# Nanobody design against a DUF3144 domain-containing protein from Sessilibacter corallicola

Target sequence: MSETDNHEDKIWNLIDQFVDMANSSCEDGLSPGDVHQALMYASARWGAFIVAANSETRDEFREDIKDSQKFFLDQFREYLKDNFNEYDENFKIYRREED

Starting nanobody, numbered sequentially along the chain: QVQLQESGGGLVQSGGSLRLSCAASRNLVTFFYMGWYRQAPGNQRELVASISFPNRIKYVDSVKGRFTISRDIAENTVYLQMNSLNPEDTAVYYCKGETGFGDSTEEYWGKGTQVTVSS

Structure prediction before any mutation:
């Protein structure tokens, strides 16, 4: 199989690993809100790293800050929409409501 | 199995306009580079316009002022608005997407869409 056919699967596997860690952290005494905050901050730090790693100069980095932040925020907005739609469509399953 | 799907090609009279779209089949793969290329019979494929992270836009000189590239990050879609078309713009137009930086990039190409400009 080619690497291009498996790329999205690698991303999904990594997403699953992060969620497993989030669940374990809640079992270790952090609230779901604490874990969400940590995930958001880690993602923001990694995003800043990506921009810095792609910049040859400090001025180039500075010029890219606003557009980069917008790119990541727009992307995260789409992820929120997808996941809230899934919970909306599958609410009884996720909440184990009587039906 | 990310796939890129072009649409919007066709036959148009000189001076007319077309808008090309290129959408990715899945929205979890981030394209840090998306570009439009074209190839006329007997020629090499050439860059027409590109947009790269975070918002770097490039055009080949022959289309500056006539073509506009844009994207919708939420839809993983890139557009090429082509105005003031002339017969020299006749070609198969291909969409390209790249998912990473440097040597770790993966390239994805659409199958192409024909643009034909009659005089």
């Amino acid at each position: 199989m080619s690497e291009t056919d498996n790329h999205e699967d690698k991303i999904w596997n990594l997403i699953d690993q992060f969620v497993d860690m989030a669940n374990s952290s809640c079992e270790d005494g952090l609230s779901p809100g604490d874990v969400h905050q940590a995930l958001m901050y880690a993602s923001a730090r990694w995003g800043a790293f990506i921009v810095a790693a792609n910049s040859e100069t400090r001025d180039e980095f500075r010029e890219d800050i606003k557009d980069s932040q917008k790119f990541f925020l727009d992307q995260f907005r789409e992820y929120l929409k997808d996941n809230f739609n899934e919970y909306d469509e599958n609410f009884k399953i996720y909440r184990r409501e009587e039906d | 199995q990310v796939q890129l799907q072009e649409s919007g090609g066709g036959l148009v009279q000189s001076g007319g306009s077309l808008r090309l779209s290129c959408a990715a089949s899945r929205n979890l793969v981030t394209f840090f580079y998306m570009g439009w290329y074209r190839q006329a019979p007997g020629n090499q494929r050439e860059l027409v316009a590109s947009i790269s992270f975070p918002n770097r836009i490039k055009y080949v000189d022959s289309v500056k002022g006539r073509f506009t590239i844009s994207r919708d990050i939420a839809e993983n879609t890139v557009y090429l608005q082509m105005n003031s078309l002339n017969p020299e713009d006749t070609a198969v137009y291909y969409c390209k997407g790249e998912t990473g930086f440097g040597d770790s990039t993966e390239e994805y190409w659409g199958k192409g869409t024909q643009v034909t400009v009659s005089s």

All structures and binding effects described here were computed, not measured.

Round 1. R26K+F31Y+F53I was predicted to bind worse than the starting design, which remained the parent. The binder's Phe53, in CDR2, had nestled against target Val51, Ser68, Phe71 and Phe72, whereas positions 26 and 31 contributed little contact. The variant could not be placed reliably, but losing a ring from this largely hydrophobic patch was a plausible cause.

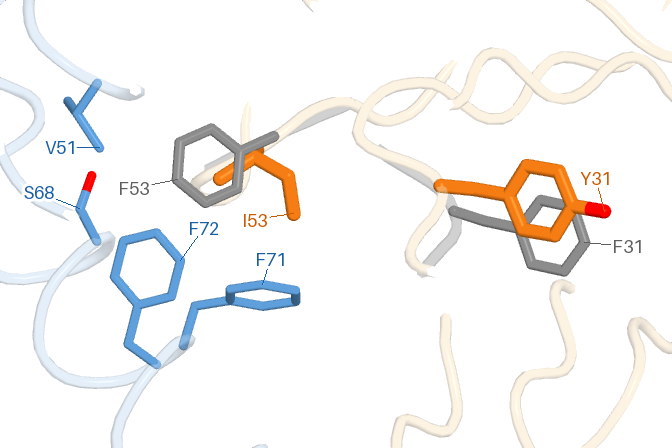
F53I and F31Y near target Val51, Ser68, Phe71 and Phe72, with old side chains gray, new ones orange and target residues blue. Dashes in these pictures mark polar contacts in a single prediction; some don't hold up in repeat predictions, and the text doesn't count them.

Round 2. P54Q+N55L+Y108S reduced predicted binding and was dropped. In the parent, Pro54 lay against target Asp64, Asp67 and Ser68, Asn55 against Asp67, and Tyr108 against Thr4. Removing proline may have loosened CDR2, and leucine is a poor partner for aspartate, but no dependable model emerged to test either idea.

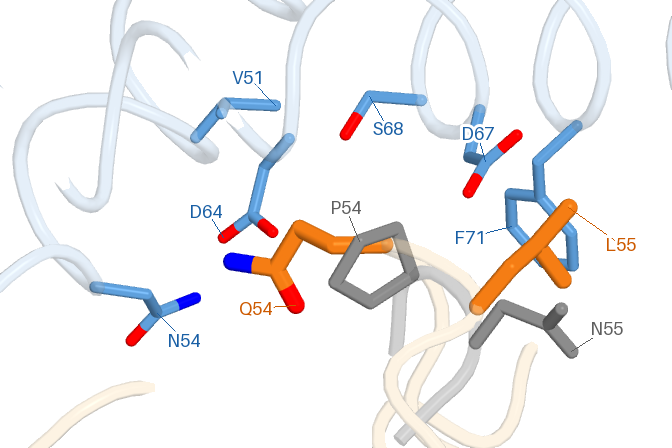
P54Q and N55L beside target Asp64, Asp67 and Ser68.

Round 3. With R56K+T99V, predicted binding was essentially unchanged, so the parent stayed. The binder's Lys56 preserved arginine's salt bridge to target Asp64, suggesting that either positive side chain could serve. In CDR3, Thr99 had only grazed target His7, and valine made no lasting contact.

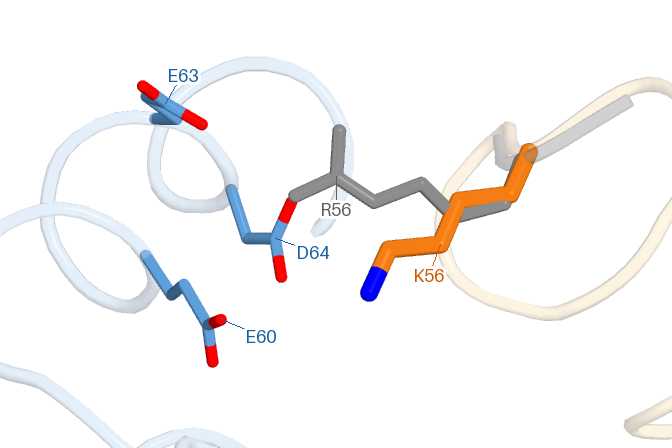
R56K with target Glu60, Glu63 and Asp64.

Round 4. L28F+T30I greatly improved predicted binding and became the parent. In CDR1, Leu28 had touched target Trp12, Ile15 and Tyr79; phenylalanine instead packed against Glu8, Ile11 and Trp12, with a backbone hydrogen bond to Tyr79. Ile30 gave up threonine's hydrogen bond to target Gln75 but lay against Phe71, Gln75 and Tyr79. The binder's Val2 and Phe32 also gained contacts. Fuller hydrophobic packing probably explained the gain, though neither substitution was tested alone.

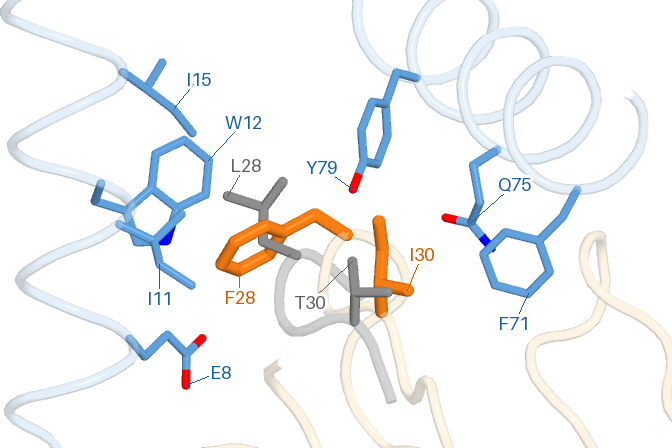
L28F and T30I among target Glu8, Ile11, Trp12, Phe71, Gln75 and Tyr79.

Round 5. F28L+I30S+G102L was far inferior by the score and was discarded. It removed the binder's ring beside target Trp12, put a small polar residue beside Phe71 and Tyr79, and enlarged a CDR3 glycine near target Asn54. No trustworthy pose resulted. The loss was consistent with a need for CDR1 packing, although Leu102 could share the blame.

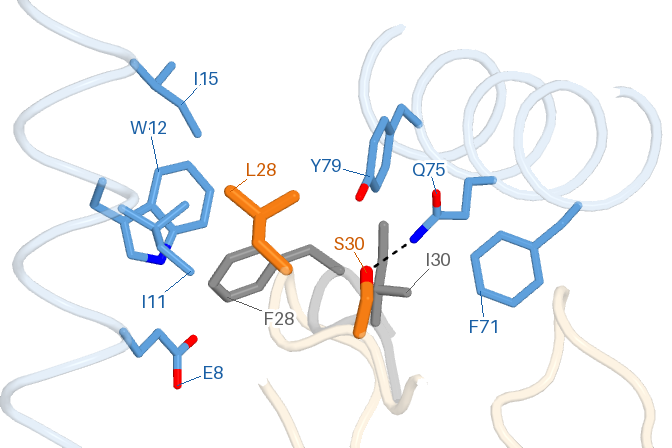
F28L and I30S near target Ile11, Trp12, Phe71 and Tyr79.

Round 6. F28W+F32Y was a better predicted binder and became the parent. Trp28 kept phenylalanine's contacts with target Glu8, Ile11, Trp12 and Tyr79, perhaps covering them more fully with its larger ring. However, the binder's Tyr32 now only brushed target Phe71, and Ile30 lost Tyr79, while framework Ala74 gained target Glu78. These contacts did not clearly explain the improvement.

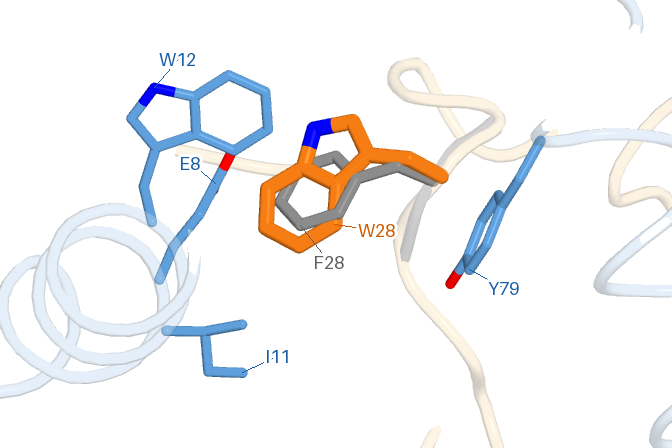
F28W with target Glu8, Ile11, Trp12 and Tyr79.

Round 7. W28F+E106Y left predicted binding about the same and was not kept. The binder's Phe28 packed against target Ile11, Trp12, Ile15 and Tyr79. In CDR3, Glu106 had touched target His7, and tyrosine extended this to Glu3 and Thr4. Either both substitutions were neutral or their effects canceled.

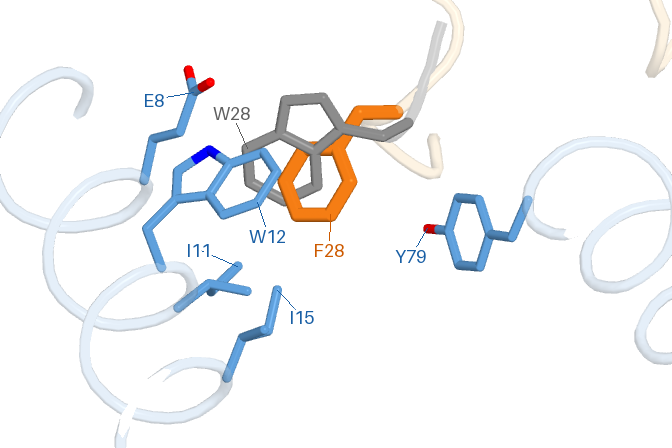
W28F with target Glu8, Ile11, Trp12, Ile15 and Tyr79.

Round 8. N27L+F53Y was predicted to bind much worse and was rejected. The binder's Asn27 had scarcely reached target Gln75 and Asp82, while Phe53 was central to the interface. Tyrosine's hydroxyl may have fitted poorly among target Val51, Phe71 and Phe72, but the variant's placement was uncertain, and Leu27 could not be cleared.

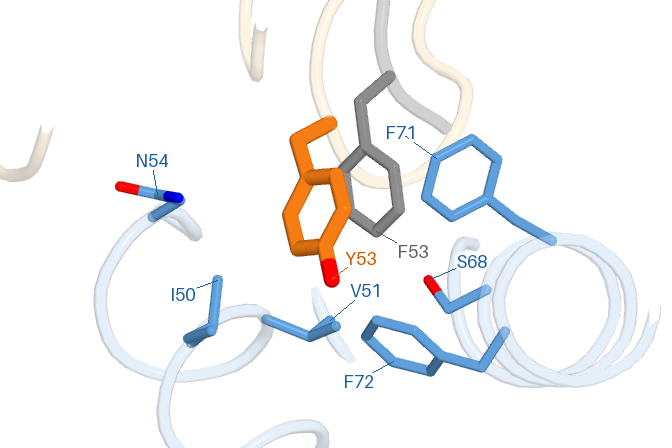
F53Y beside target Val51, Ser68, Phe71 and Phe72.

Round 9. P54H+G102Q was predicted to impair binding, so the parent stayed. His54 retained proline's contacts with target Asp64, Asp67 and Ser68, and Gln102 added a hydrogen bond to the backbone of target Ala53. The binder's Arg56 traded a salt bridge with Glu60 for one with Glu63. Nothing in these contacts accounted for the decline; altered loop shape was one possibility.

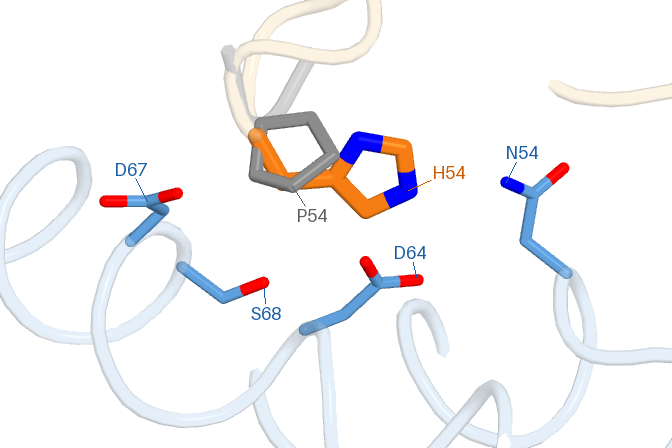
P54H with target Asn54, Asp64, Asp67 and Ser68.

Round 10. P54R+G102Y was a far poorer predicted binder and was set aside. Arginine might seem suited to target Asp64 and Asp67, which the binder's Pro54 had touched, yet no convincing complex was obtained. Both substitutions put bulky side chains where compact residues had been, so either could have caused crowding.

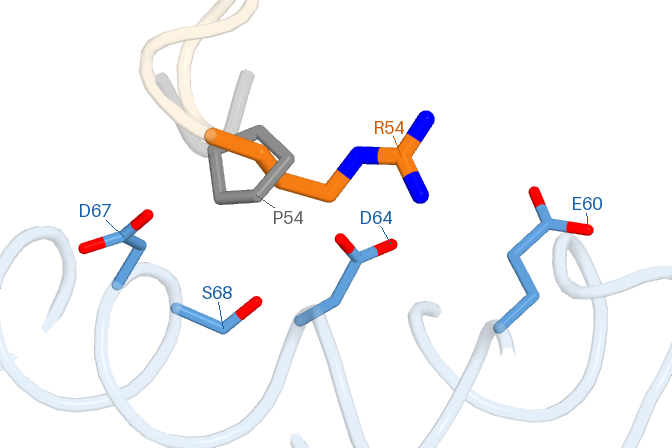
P54R overlaid on the parent's pose, near target Glu60, Asp64, Asp67 and Ser68.

Round 11. V29Y+P54T+E106Y was inferior by the score and was not retained. Valine had skimmed target Glu8, whereas Tyr29 packed against Glu8 and Ile11 and hydrogen-bonded to His7. Tyr106 kept the His7 contact. However, Thr54 touched only target Asp64, and the binder's Phe53 exchanged Ser68 for target Ile50 and Asn54. A shift of CDR2 may have outweighed the new CDR1 contacts.

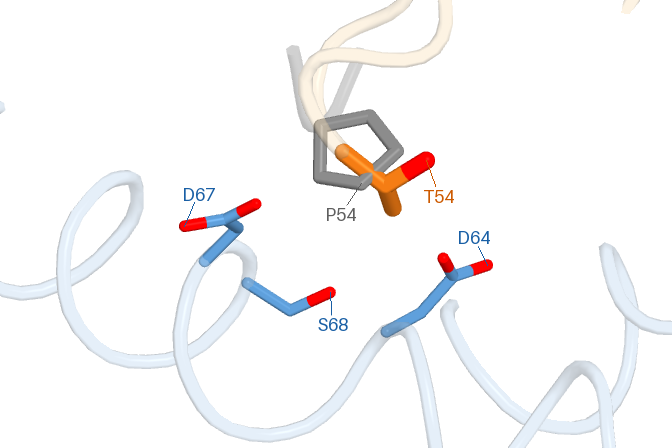
P54T with target Asp64, Asp67 and Ser68.

Round 12. G100E+G102A sharply reduced predicted binding and was abandoned. Neither CDR3 glycine had made much contact, with Gly102 merely approaching target Asn54, and the variant had no well-defined pose. Glycine permits backbone turns that other residues resist, so the loop may have been distorted. Added negative charge near an acidic target could also have hurt.

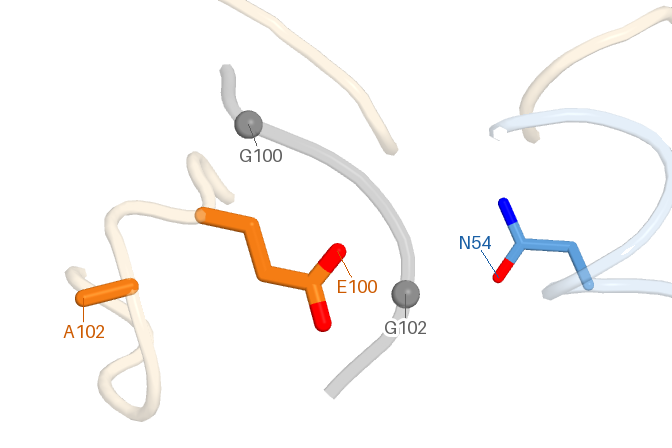
G100E and G102A with target Asn54.

Round 13. Under V29Y+E106L, predicted binding was roughly unchanged, and the parent was kept. The binder's Tyr29 again hydrogen-bonded to target His7 and packed against Glu8, while Leu106 reached Glu3 as well as His7. As in round 7, extra contacts near the target's N-terminus brought no evident benefit.

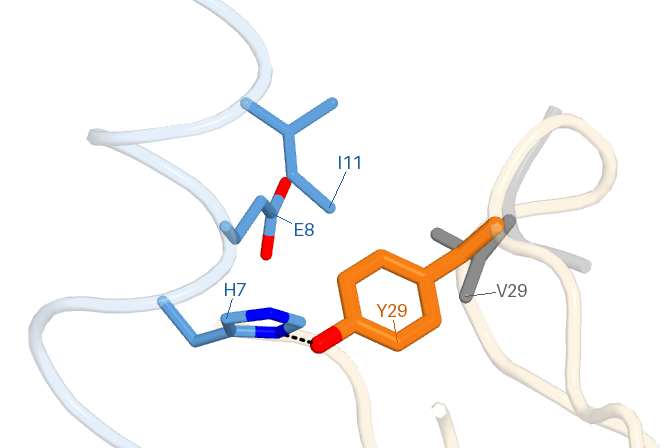
V29Y with target His7, Glu8 and Ile11.

Round 14. P54V+R56Y was predicted to bind far worse and went no further. The parent's Arg56 had formed salt bridges with target Glu60 and Asp64, which neutral tyrosine cannot do. Since lysine had been tolerated, lost charge was a likely explanation, although the variant's position was unresolved and Val54 may have contributed.

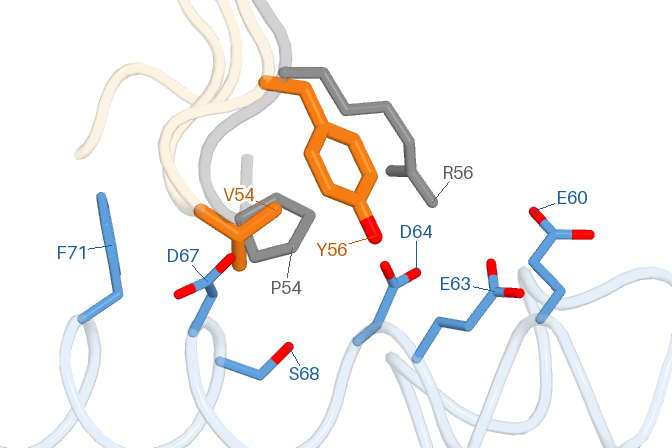
P54V and R56Y overlaid on the parent's pose, near target Glu60, Glu63, Asp64 and Asp67.

Round 15. P54T+F101L+E106Y improved predicted binding and became the parent. Thr54 kept proline's contacts with target Asp64, Asp67 and Ser68 and added a hydrogen bond to Asp64, an interaction well suited to its hydroxyl. Leu101 packed against target Ile50 and Asn54 as phenylalanine had, and Tyr106 stayed on His7. The binder's Arg56 gained a salt bridge to target Glu63, while Arg26 lost one to Glu8. Thr54 and Tyr106 had also appeared in the inferior round 11 variant, so any benefit from them apparently depended on having Leu101 or lacking Tyr29.

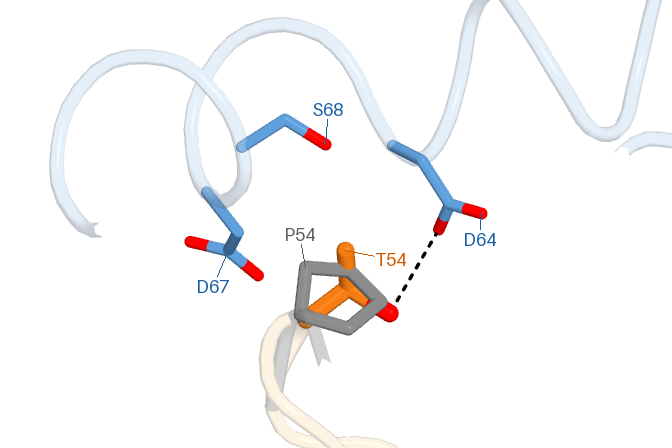
P54T beside target Asp64, Asp67 and Ser68.

Round 16. With W28L+V29L+Y32F, predicted binding was greatly reduced, and the parent stood. The binder's Trp28 had lain against target Glu8, Ile11 and Trp12, Tyr32 against Phe71, and Val29 only lightly against Gln75. No reliable arrangement was found. The result echoed round 5, again suggesting, without isolating the effect, that leucine filled position 28 less well than an aromatic ring.

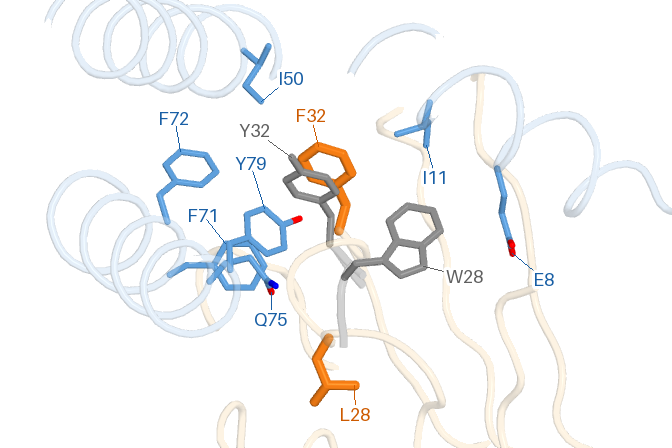
W28L and Y32F overlaid on the parent's pose, near target Glu8, Ile11, Phe71 and Tyr79.

The best design came from round 15 and carried L28W+T30I+F32Y+P54T+F101L+E106Y. It was predicted to bind far better than the starting design, with moderate confidence in its modeled interface.

Final sequence: QVQLQESGGGLVQSGGSLRLSCAASRNWVIFYYMGWYRQAPGNQRELVASISFTNRIKYVDSVKGRFTISRDIAENTVYLQMNSLNPEDTAVYYCKGETGLGDSTYEYWGKGTQVTVSS

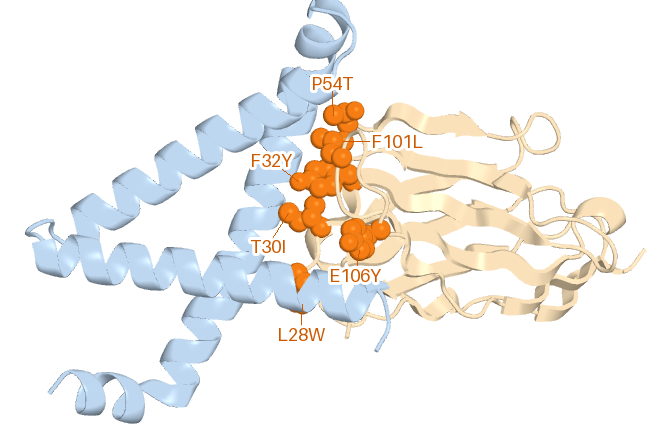
The final complex, with the target pale blue, the binder pale orange and side chains differing from the start as orange spheres.

For this helical target, the predictions favored hydrophobic packing from CDR1: an aromatic residue at binder position 28 against target Ile11 and Trp12, and isoleucine at 30 against Phe71, Gln75 and Tyr79. In CDR2, they favored phenylalanine at 53 against Val51 and Phe71, compact proline or, in the right context, threonine at 54, and a positive charge at 56 facing the acidic patch around Asp64. In CDR3, leucine or phenylalanine at 101 covered target Ile50 and Asn54, while position 106 accepted varied side chains.

The predictions argued against leucine at binder position 28, small polar residues at 30, replacing Phe53, large side chains at 54, removing the charge at 56, and replacing Gly100 or Gly102. Because every round combined substitutions, these preferences remained inferences.